Student: The target is ribosomal RNA small subunit methyltransferase G from Alphaproteobacteria: MDSSCFLFSKEVSDKLEVYYGLIKSWQNKYNLIGSSTLKNTWERHFIDSAQLFSLLPEEKKKSFVYDIGSGAGFPGMVLAIMGRKDIILCESNAKKCNFLEEVKKKTGANVIIDNIRAEALPLNSAVAVTARAVSSLSTLLKISLPLLSKNGVCIFPKGINWKKELLFAQKRFHIDYKLVKSITSEKSSIIVINEARKKNA

The starting nanobody is: QVQLVESGGGLVQAGGSLRLSCAASGSISGAVMAGWYRQAPGKQRELVAAILRFGITIYADSVKGRFTLSRDNAKNTVYLQMNSLKPEDTAVYYCNVLTGGFYWGQGTQVTVSS

Tutor: All structures and effects on binding here come from computer predictions of the complex, not from measurements.

Student: Numbering straight along each chain, what does valine in place of the binder's Phe102 do?

Tutor: This CDR3 ring lies against the target's Phe8, Ser13, Leu16, Glu17 and Trp42, and its backbone hydrogen-bonds to Glu17. Predicted binding is greatly reduced, and the complex cannot be modelled reliably. Valine is probably too small to fill that largely hydrophobic site.

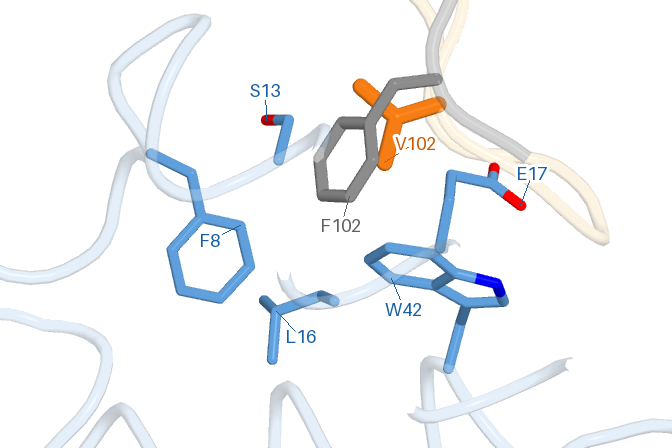
Valine in place of Phe102 near the target's Phe8, Leu16 and Trp42, with the old side chain gray, the new one orange and target residues blue. Dashes in these pictures mark polar contacts in a single prediction; the description keeps to bonds found in a majority of the models.

Student: What about tryptophan in place of Met33?

Tutor: Met33, in CDR1, rests on the target's Phe6 and Phe8. The design underperforms in silico, with no dependable placement of the binder. A rigid double ring may not fit where flexible methionine does.

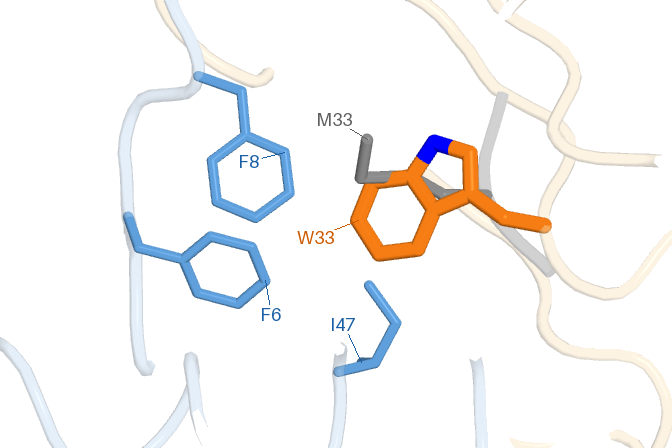
Tryptophan in place of Met33, with the target's Phe6, Phe8 and Ile47.

Student: And isoleucine in place of Arg53?

Tutor: This CDR2 arginine lies against the target's Glu43 and forms a salt bridge with it. The design scores below the starting one. Isoleucine still touches Glu43 but cannot pair with its charge, which likely explains the loss.

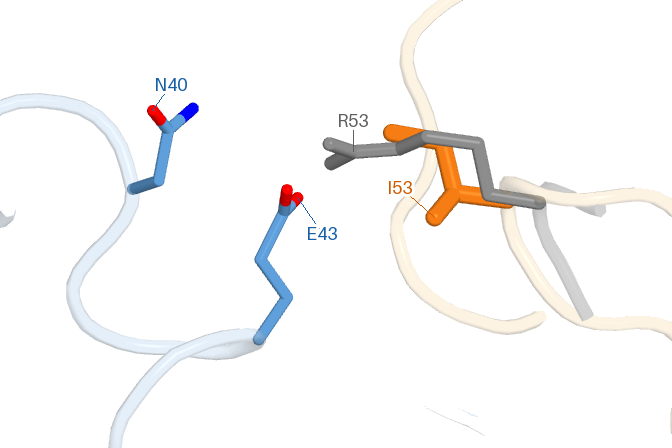
Isoleucine in place of Arg53, with the target's Asn40 and Glu43.

Student: How does leucine fare in place of Phe102?

Tutor: It replaces the ring seated among the target's Phe8, Leu16 and Trp42, and predicted binding is sharply reduced. The binder's position becomes uncertain. Leucine is larger than valine, so the site may need a broad, flat ring as well as hydrophobicity.

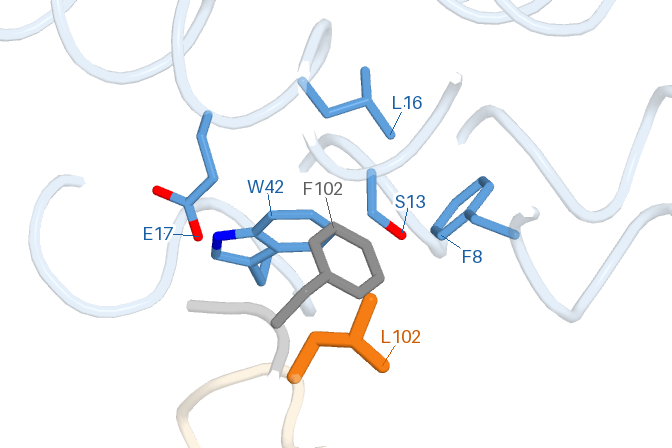
Leucine in place of Phe102, with the target's Phe8, Leu16, Glu17 and Trp42.

Student: Suppose aspartate goes in place of Gly100?

Tutor: Gly100, in CDR3, only grazes the target's Trp42. Predicted binding is improved, and this becomes the working design. The backbone of Asp100 hydrogen-bonds to Trp42, and the binder's Trp104 gains a hydrogen bond to the target's Ser13. Aspartate is less flexible than glycine and may steady the loop in a suitable shape.

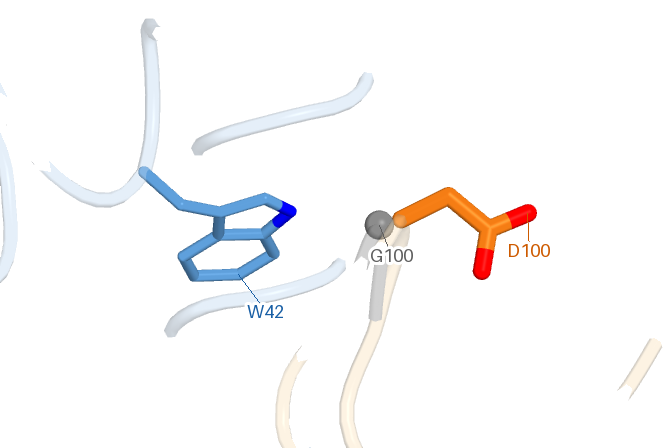
Aspartate in place of Gly100, with the target's Trp42.

Student: With Asp100 kept, what about phenylalanine in place of Leu98?

Tutor: Leu98, also in CDR3, nestles against the target's Trp42 and Ile47. The design scores far below the working design and yields no trustworthy arrangement. The ring probably crowds a tight space.

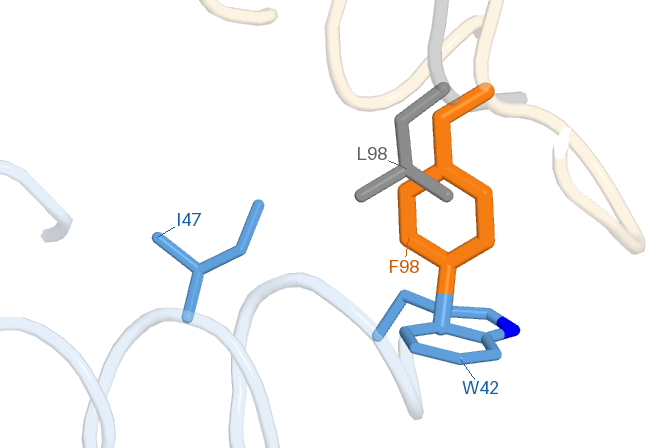
Phenylalanine in place of Leu98, with the target's Trp42 and Ile47.

Student: And phenylalanine in place of Leu52?

Tutor: This CDR2 leucine contacts the target's Ile183. The change outperforms in silico and joins Asp100 in the working design. Phe52 keeps Ile183 and also reaches the target's Phe6 and Ile47. Spanning that hydrophobic patch seems to outweigh the contacts lost elsewhere, from the binder's Met33 to Phe6 and from its Phe54 to Glu43.

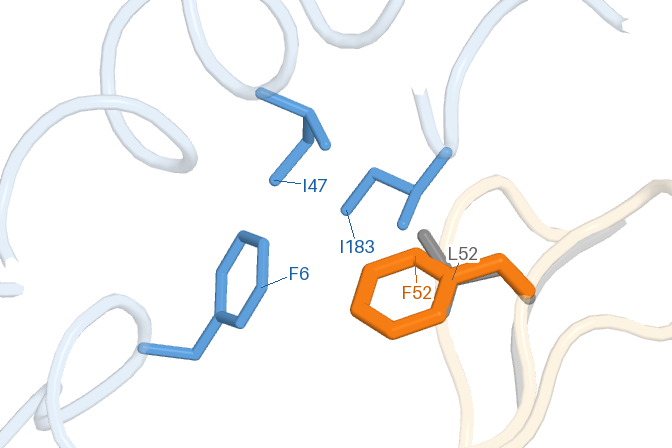
Phenylalanine in place of Leu52, with the target's Phe6, Ile47 and Ile183.

Student: On that background, what does leucine in place of Phe102 do?

Tutor: The ring still sits among the target's Phe8, Leu16 and Trp42. Without it the design underperforms badly in silico, again with no reliable placement. The gains elsewhere apparently cannot compensate.

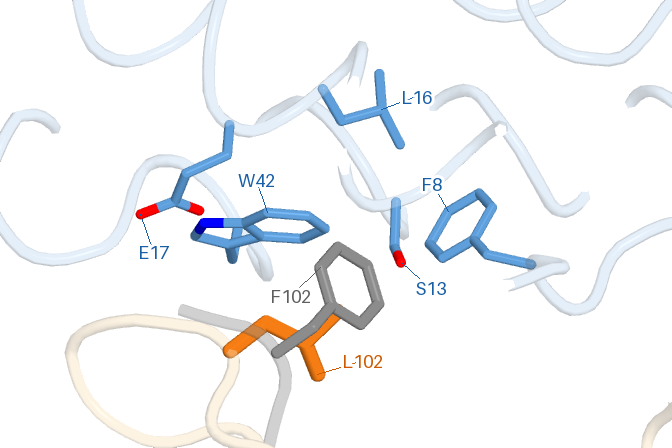
Leucine in place of Phe102, with the target's Phe8, Ser13, Leu16 and Trp42.

Student: What about valine in place of Leu98?

Tutor: Leucine bridges the target's Trp42 and Ile47. Predicted binding is much reduced. Valine keeps only Trp42, and the binder's Phe52 also loses Ile47, though its Phe54 picks up the target's Glu186. With both valine and phenylalanine faring poorly, this space seems to demand a close fit.

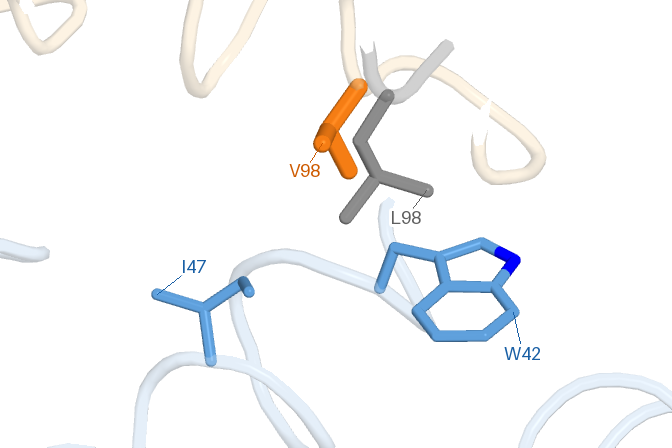
Valine in place of Leu98, with the target's Trp42 and Ile47.

Student: And valine in place of Thr99?

Tutor: This CDR3 threonine just brushes the target's Trp42. Predicted binding is essentially unchanged, so threonine stays. Valine makes equally little contact, suggesting that the hydroxyl contributes little.

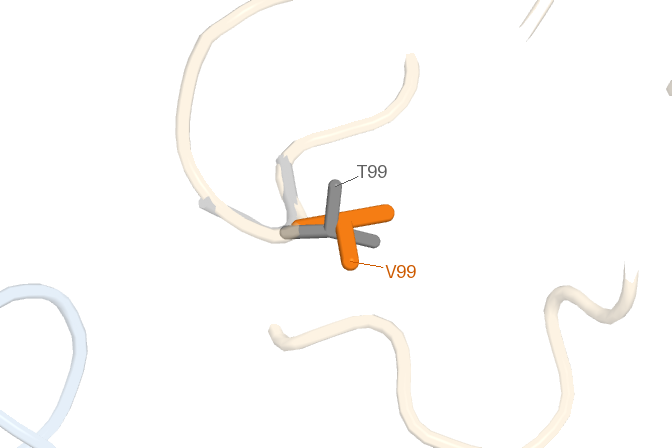
Valine in place of Thr99, with no target residue close enough to draw.

Student: What happens with tryptophan in place of Phe54?

Tutor: Phe54, in CDR2, now has only glancing contact with the target's Glu43 and Thr184. The design scores about level with the working design and is not kept. Tryptophan lies against Glu43, Ile183 and Thr184 and hydrogen-bonds to the backbone of Ile183, while the binder's Trp104 gains the target's Ser9. The contacts don't explain why this brings no benefit.

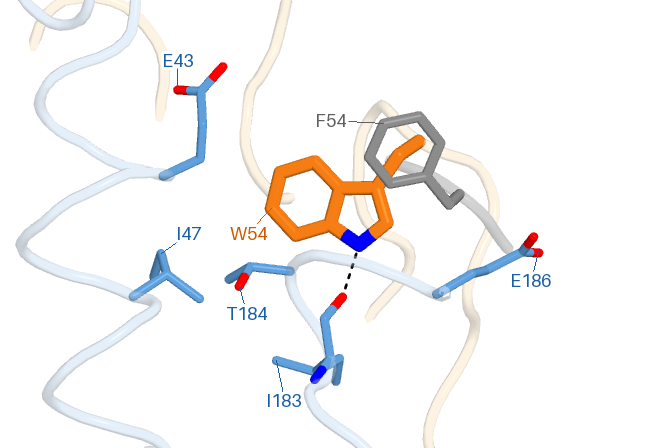
Tryptophan in place of Phe54, with the target's Glu43, Ile183 and Thr184.

Student: And isoleucine in place of Phe54?

Tutor: It replaces the same ring skimming the target's Glu43 and Thr184. The design scores above the working design and takes over from it. Ile54 settles along the target's loop at Ile183, Thr184 and Ser185, and the binder's Arg53 gains close contact with Glu43. A compact, branched side chain may fit this loop better than either aromatic one.

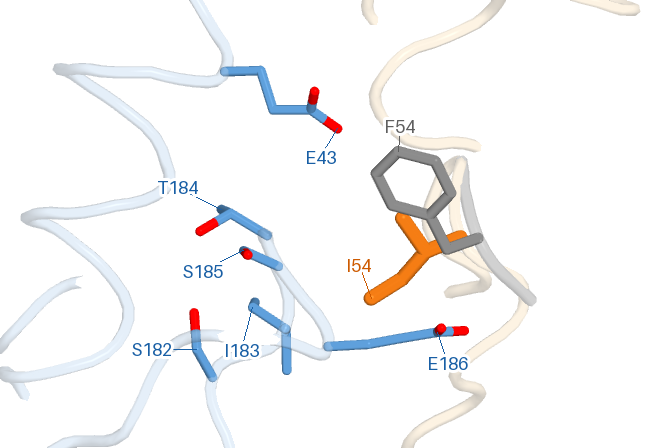
Isoleucine in place of Phe54, with the target's Glu43, Ile183, Thr184 and Ser185.

Student: What about methionine in place of Asp100?

Tutor: Asp100 makes the backbone hydrogen bond to the target's Trp42. Predicted binding is heavily reduced. Methionine finds no lasting contact, the binder shifts, and its Arg53 loses its packing against the target's Glu43. Since glycine lacks the bond too, aspartate itself may favor the loop shape that allows it.

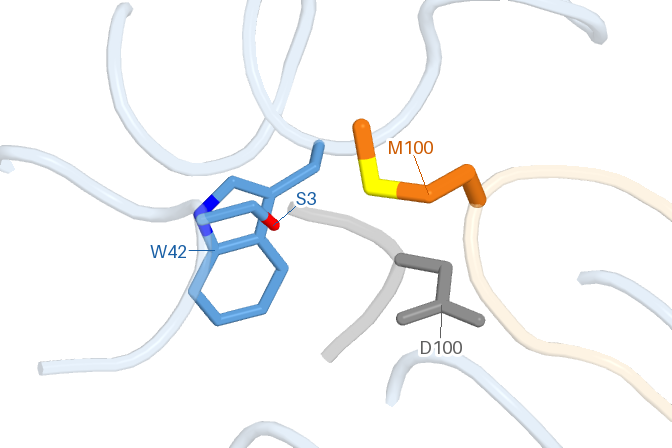
Methionine in place of Asp100, with the target's Ser3 and Trp42.

Student: And arginine in place of Thr99?

Tutor: Threonine hardly meets the target's Trp42. The design performs about the same in silico, so the working design stands. Arginine also only grazes Trp42, so this side chain probably points away from the interface.

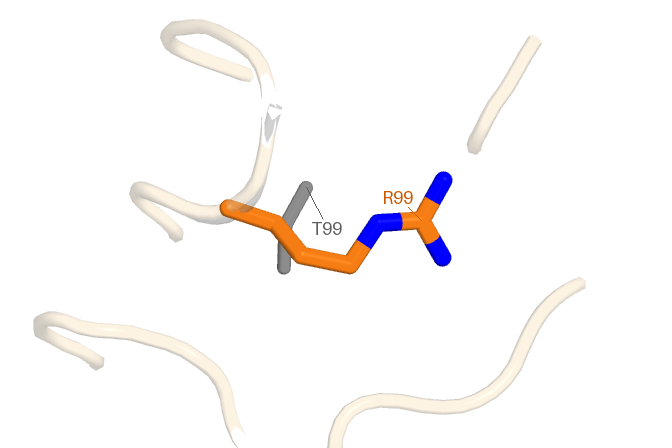
Arginine in place of Thr99, with no target residue close enough to draw.

Student: How about tyrosine in place of Leu98?

Tutor: Leucine fits against the target's Trp42 and Ile47. The design scores far below the working design, and its placement is unresolved. As with phenylalanine, the ring is likely too bulky.

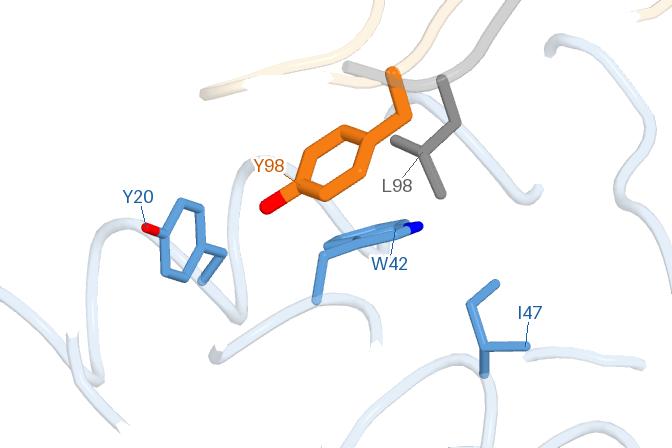
Tyrosine in place of Leu98, with the target's Tyr20, Trp42 and Ile47.

Student: Which design comes out best?

Tutor: The one carrying Phe52, Ile54 and Asp100. It far outperforms the starting nanobody in silico, with a confidently predicted interface. Its sequence is: QVQLVESGGGLVQAGGSLRLSCAASGSISGAVMAGWYRQAPGKQRELVAAIFRIGITIYADSVKGRFTLSRDNAKNTVYLQMNSLKPEDTAVYYCNVLTDGFYWGQGTQVTVSS

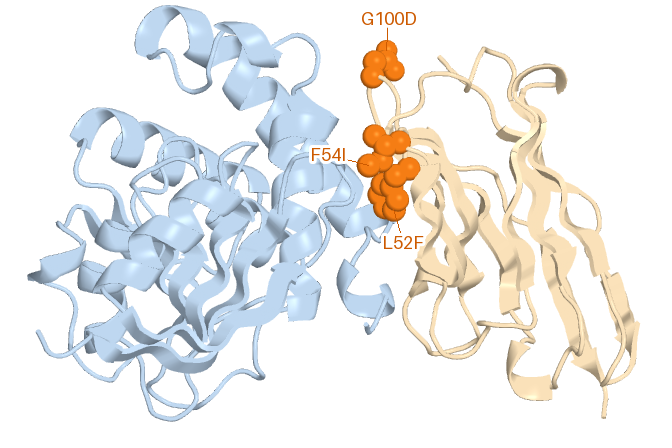
The whole final complex, with the target pale blue, the binder pale orange and side chains that differ from the start as orange spheres.

Student: What does this target want from a binder?

Tutor: The predictions favor closely fitted hydrophobic side chains. In CDR3, that means phenylalanine at 102 among the target's Phe8, Leu16 and Trp42, and leucine at 98 against Trp42 and Ile47, with aspartate at 100 supporting a backbone bond to Trp42. In CDR2, they favor phenylalanine at 52 spanning the target's Phe6, Ile47 and Ile183, a positive charge at 53 for Glu43, and isoleucine at 54 along the Ile183 loop. The binder's Met33, Tyr37 and Trp104 add contacts around the target's Phe8 and Ser13, while position 99 tolerates both valine and arginine.

They disfavor smaller aliphatic residues at 102, rings or valine at 98, tryptophan at 33, methionine at 100 and losing the charge at 53.